How does a small protein grip a long, greasy surface that is interrupted by charged and polar side chains? That is the problem posed by this largely helical site on Mini-ribonuclease 3 from Negativicutes.

Target sequence: MEKDLIKTLSPLVLAHVGDAYFSLYVRTRLLQVTHNITHLHDLSAKIVSAPAQAKTYHAIENFLTDDERDTFRRGRNAKSHAPRNATITEYHASTGFEALLGDLFLRKDFTRLDEICELAFKEALTWKI

Starting 63-residue minibinder: MSEEEKRELEEEIMDAAEDFKDAVAEAFREFKKNGRSSKEVKELAKRAEDLLDFIYERAKELL

The binder's first helix runs along the site, with Glu12 pairing with target Arg27 and Phe20 lying among target Ala20, Tyr21, Leu24 and Phe105. Its second helix adds nonpolar contacts alongside. All structures and outcomes here are computed predictions, not measurements. Each variant mutates the baseline, meaning the best binder so far.

## Variant 1

Q: What do E40Q and L44Y do in the second helix?

A: The modelled interaction is about unchanged, so neither is kept. Leu44 only grazes target Leu106, while the larger tyrosine rests on both it and Leu5, without net benefit. Gln40 scarcely reaches the target.

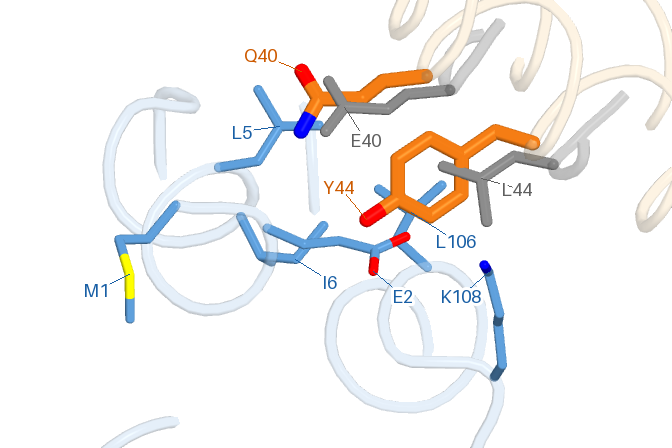
L44Y and E40Q near target Leu5 and Leu106, with old side chains gray, new ones orange and target residues blue. These views use one predicted model apiece and draw its polar contacts as dashes; the text follows the consensus of the predictions, so the two can differ.

## Variant 2

Q: How do R36N, L44H and R58M fare?

A: They score level with the baseline, which stays. Loop residue 36 still touches target Leu5, His44 settles against target Leu106, and position 58 finds no steady partner as arginine or methionine.

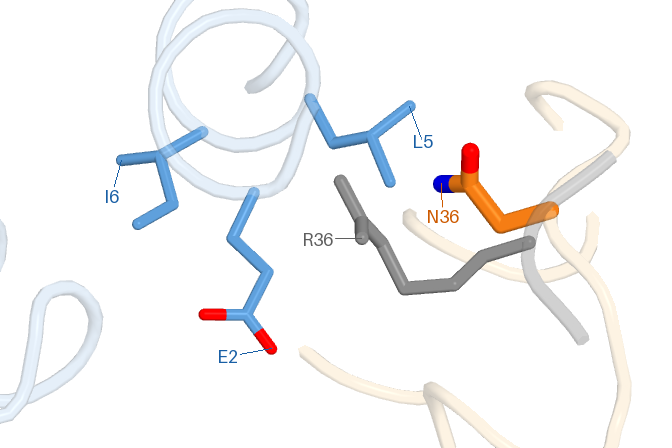
R36N beside target Glu2, Leu5 and Ile6.

## Variant 3

Q: What follows from E12R with R36Q?

A: The pair is computed to be very unfavorable and is dropped. Glu12 forms a salt bridge with target Arg27 and a hydrogen bond to target His41. Arginine there would plausibly repel Arg27, though the variant has no reliable bound structure.

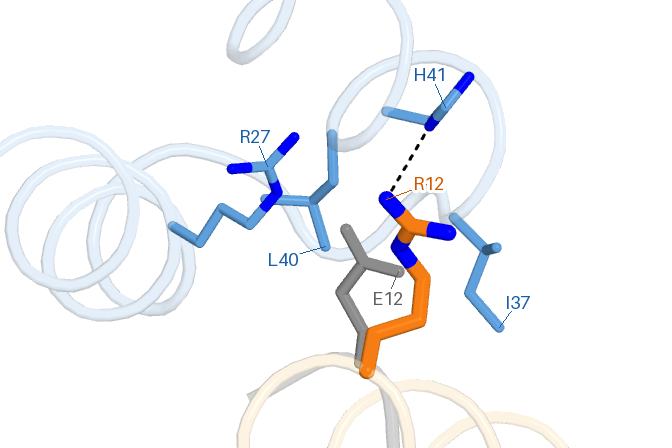
E12R among target Arg27, Ile37, Leu40 and His41.

## Variant 4

Q: What about A16G, A27P and L63F?

A: The modelled interaction gets much weaker, and the baseline stands. Pro27 gains contact with target Leu9, Val13 and Val17, and Phe63 with target Leu31, but Gly16 loosens the hold on target Leu24. Glycine and proline may both destabilize the first helix.

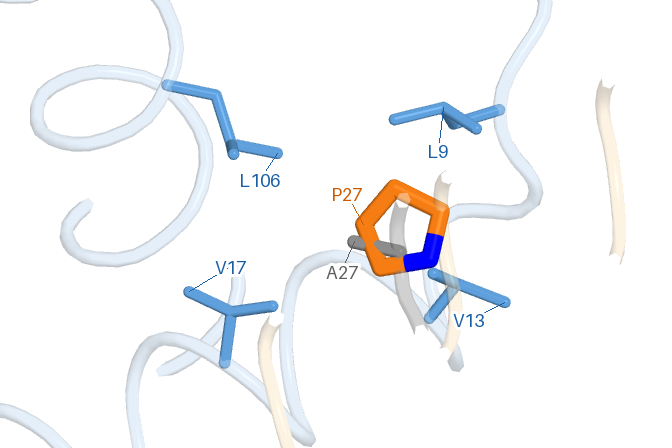
A27P facing target Leu9, Val13 and Val17.

## Variant 5

Q: How does the binder take A16R, A23Y and R36F?

A: It is far less likely to bind, by the model, so they are discarded. Ala16 and Ala23 lie against target Leu24 and His16, respectively. Bulky replacements may not fit, but the binder's placement is too uncertain to tell.

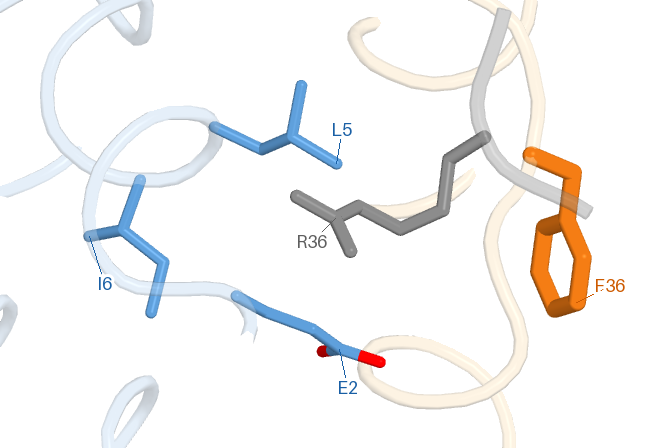
R36F, overlaid on the baseline pose, near target Leu5 and Ile6.

## Variant 6

Q: What comes of E26D and R47K?

A: Predicted binding holds steady, leaving the baseline in place. Both preserve charge: Asp26 retains the hydrogen bond to target His16, and Lys47 leans more fully on target Phe110.

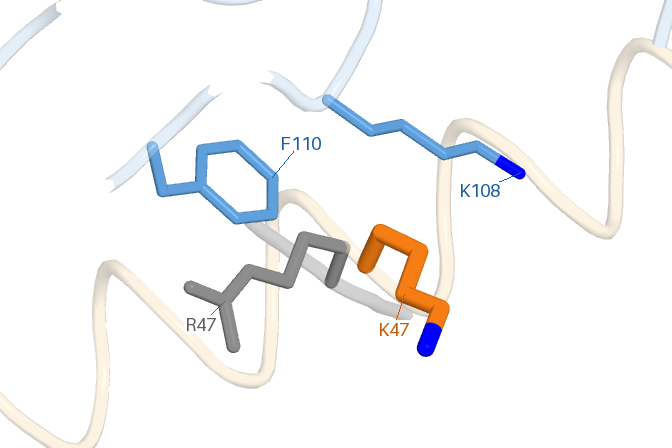
R47K beside target Lys108 and Phe110.

## Variant 7

Q: Where do M1R and R47F lead?

A: They are computed to be neutral and are not adopted. Phe47 joins the target's aromatic Phe105 and Phe110, while position 1 loses target His35. The gain and loss may cancel.

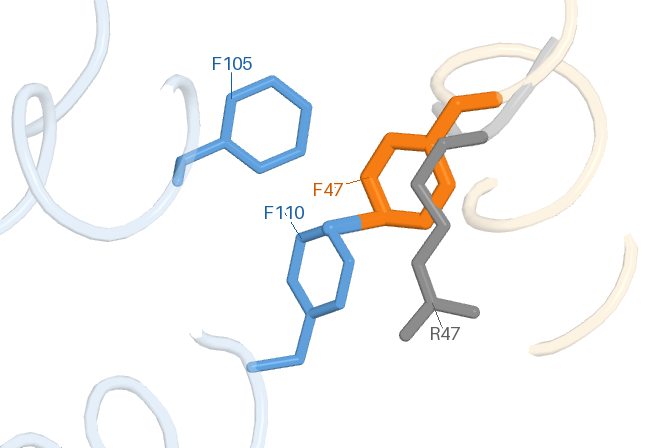
R47F with target Phe105 and Phe110.

## Variant 8

Q: What happens when E12R accompanies R36I?

A: This variant is far inferior by the score and is set aside. No dependable complex emerges. Two different loop substitutions now share this result with E12R, casting suspicion on a positive charge beside target Arg27.

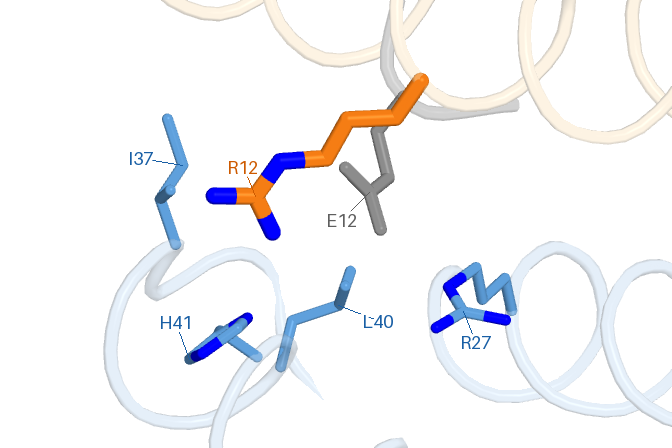
E12R near target Arg27 and His41.

## Variant 9

Q: How do A16V, F20W and I55P perform?

A: They are expected to hurt greatly, and none is kept. Val16 extends from target Leu24 to Ser23 and Arg27, and Trp20 trades target Leu24 for Val17. Pro55 still touches Leu24 but, lacking a backbone NH, may disrupt the second helix.

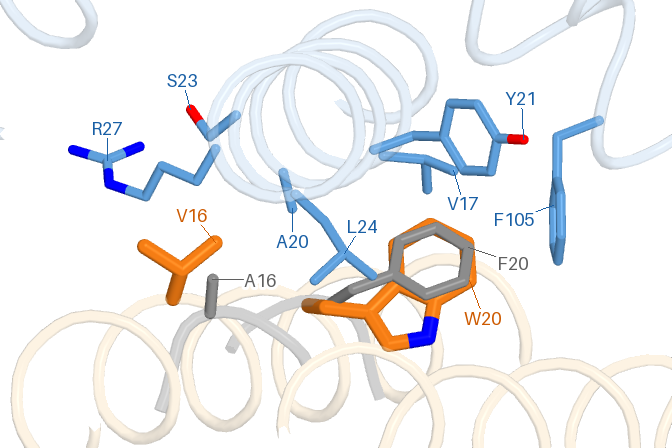
F20W and A16V around target Val17, Tyr21, Leu24 and Arg27.

## Variant 10

Q: What is the effect of E8R, A17F and F20Y?

A: Binding becomes much less likely, by the model, and the baseline remains. Ala17 and Phe20 originally share target Leu24, so enlarging both could crowd it. Without a trustworthy pose, no single mutation can be blamed.

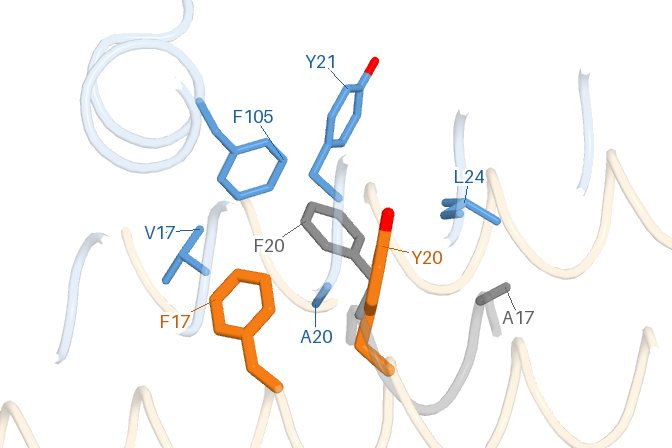
F20Y and A17F near target Tyr21, Leu24 and Phe105.

## Variant 11

Q: And A16Y with A23H?

A: The combination is computed to be strongly unfavorable and is dropped. Rings replace the methyl groups facing target Leu24 and His16, and the binder cannot be placed with confidence. As in variant 5, lack of room is a plausible cause.

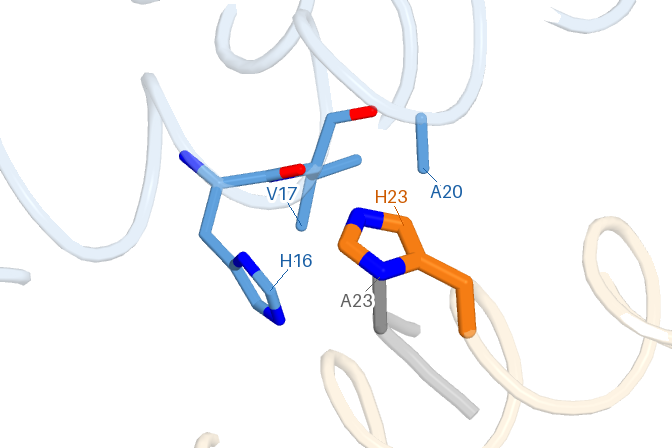
A23H, overlaid on the baseline pose, by target His16, Val17 and Ala20.

## Variant 12

Q: What do A17G, E30H and R36W bring?

A: The modelled interaction gets stronger, and all three enter the baseline. Trp36 covers target Leu5 and Ile6, where arginine covered only Leu5. His30 keeps target Val13 but leaves Leu9, and Gly17 merely brushes target Leu24. The broad indole ring may suit this nonpolar patch, though its contribution is not isolated.

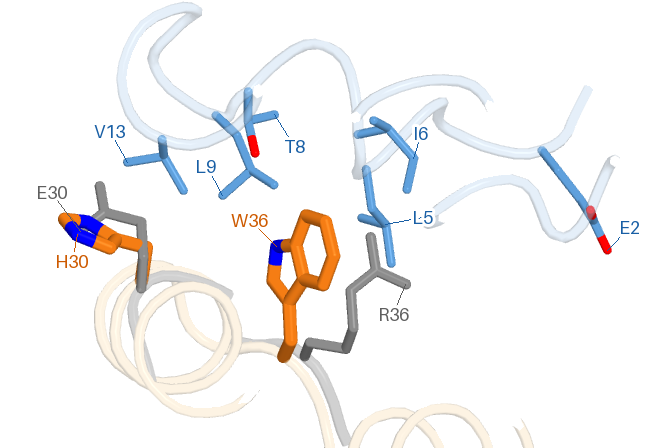
R36W and E30H along target Leu5, Ile6, Leu9 and Val13.

## Variant 13

Q: How do E12S, A16I and A48P compare?

A: They are far inferior by the score and are not retained. No reliable pose is available to explain why. Serine gives up the salt bridge to target Arg27, isoleucine may crowd target Leu24, and proline may bend the second helix.

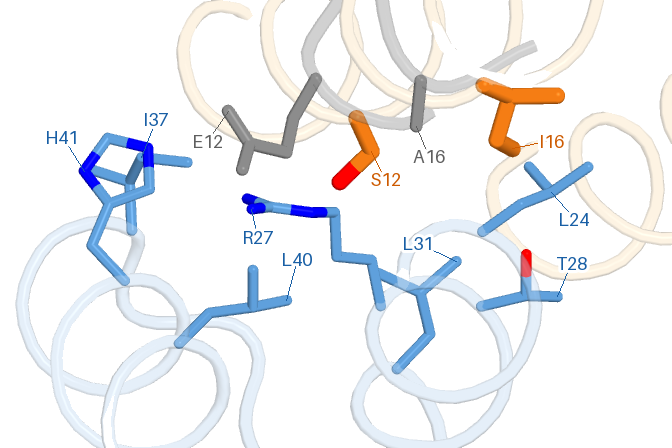
E12S and A16I, overlaid on the baseline pose, near target Leu24, Arg27 and His41.

## Variant 14

Q: What results from L44I and L62A?

A: Together they are expected to help, and both carry forward. Position 44 shifts from target Lys108 to nonpolar Phe105 and Leu106, while Ala62 keeps target Leu31 and releases Gln32. Binder Arg58 gains a salt bridge to target Asp114, suggesting that the second helix seats better.

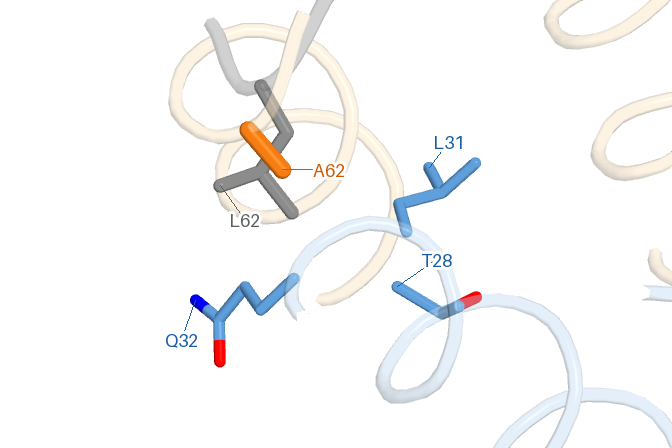
L62A beside target Thr28, Leu31 and Gln32.

## Variant 15

Q: What happens with E12F, R47A and E49D?

A: This variant is more likely to bind, by the model, and becomes the baseline. Phe12 loses the salt bridge but still lies against target Arg27, Ile37, Leu40 and His41, and its backbone hydrogen-bonds to Arg27. A ring may suit this partly greasy pocket. Ala47 removes a positive charge near target Lys108, another possible benefit, while Asp49 has no steady target partner.

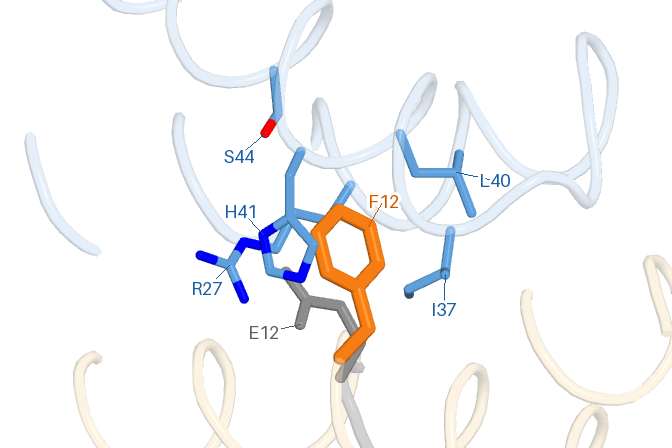
E12F among target Arg27, Ile37, Leu40 and His41.

## Variant 16

Q: How do E26V and F31A turn out?

A: The score hardly moves, so neither is adopted. Val26 sits closer against target His16, whereas Ala31 surrenders most of the ring's contact with target Leu9 and Leu106. These effects may offset each other.

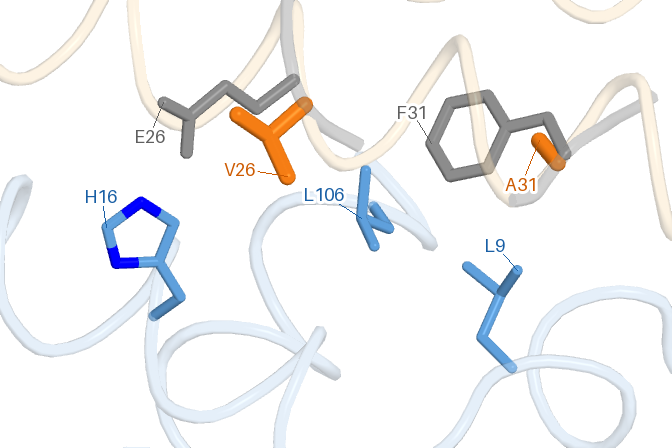
F31A and E26V near target Leu9, His16 and Leu106.

## Variant 17

Q: What do F20Y, E43I and I55F do?

A: The modelled interaction stays about as strong, and the baseline is unchanged. Tyr20 keeps most of phenylalanine's neighbors, Ile43 swaps a salt bridge with target Lys108 for packing, and Phe55 adds target Tyr25. Tyrosine's acceptance here suggests that it was not the sole problem in variant 10.

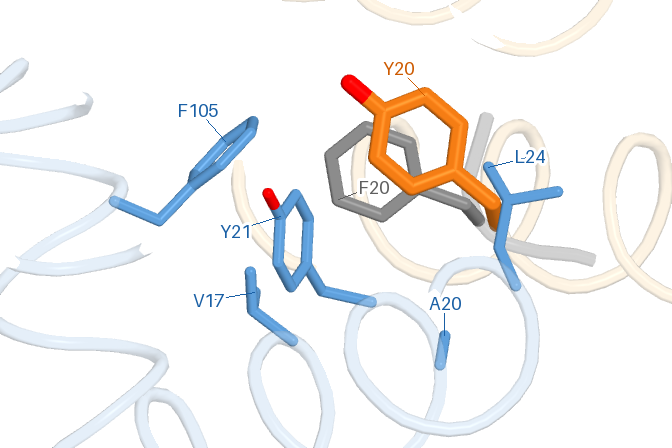
F20Y with target Tyr21, Leu24 and Phe105.

## What this target wants

The best design is variant 15, far superior to the start by the score. It carries E12F, A17G, E30H, R36W, L44I, R47A, E49D and L62A.

Final sequence: MSEEEKRELEEFIMDAGEDFKDAVAEAFRHFKKNGWSSKEVKEIAKAADDLLDFIYERAKEAL

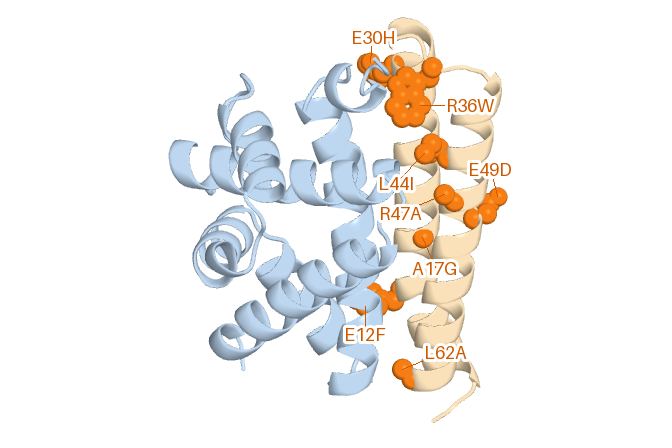
The final complex, with the target pale blue, the binder pale orange and side chains that differ from the start as orange spheres.

The predictions favor a nonpolar face with aromatic residues spaced along it: binder Phe12 between target Arg27 and His41, Phe20 against target Tyr21, Leu24 and Phe105, and Trp36 over target Leu5 and Ile6. Aliphatic side chains at binder positions 9, 13, 44, 51 and 55 fill out that face. Binder Glu43 and Arg58 complement target Lys108 and Asp114, although the first pairing appears replaceable.

The predictions also favor alanine at binder positions 16 and 23, since every variant replacing either fares much worse, and they accept it at 47 and 62. They disfavor arginine at position 12 and proline within either helix. Because the mutations always come in groups, each preference remains an inference.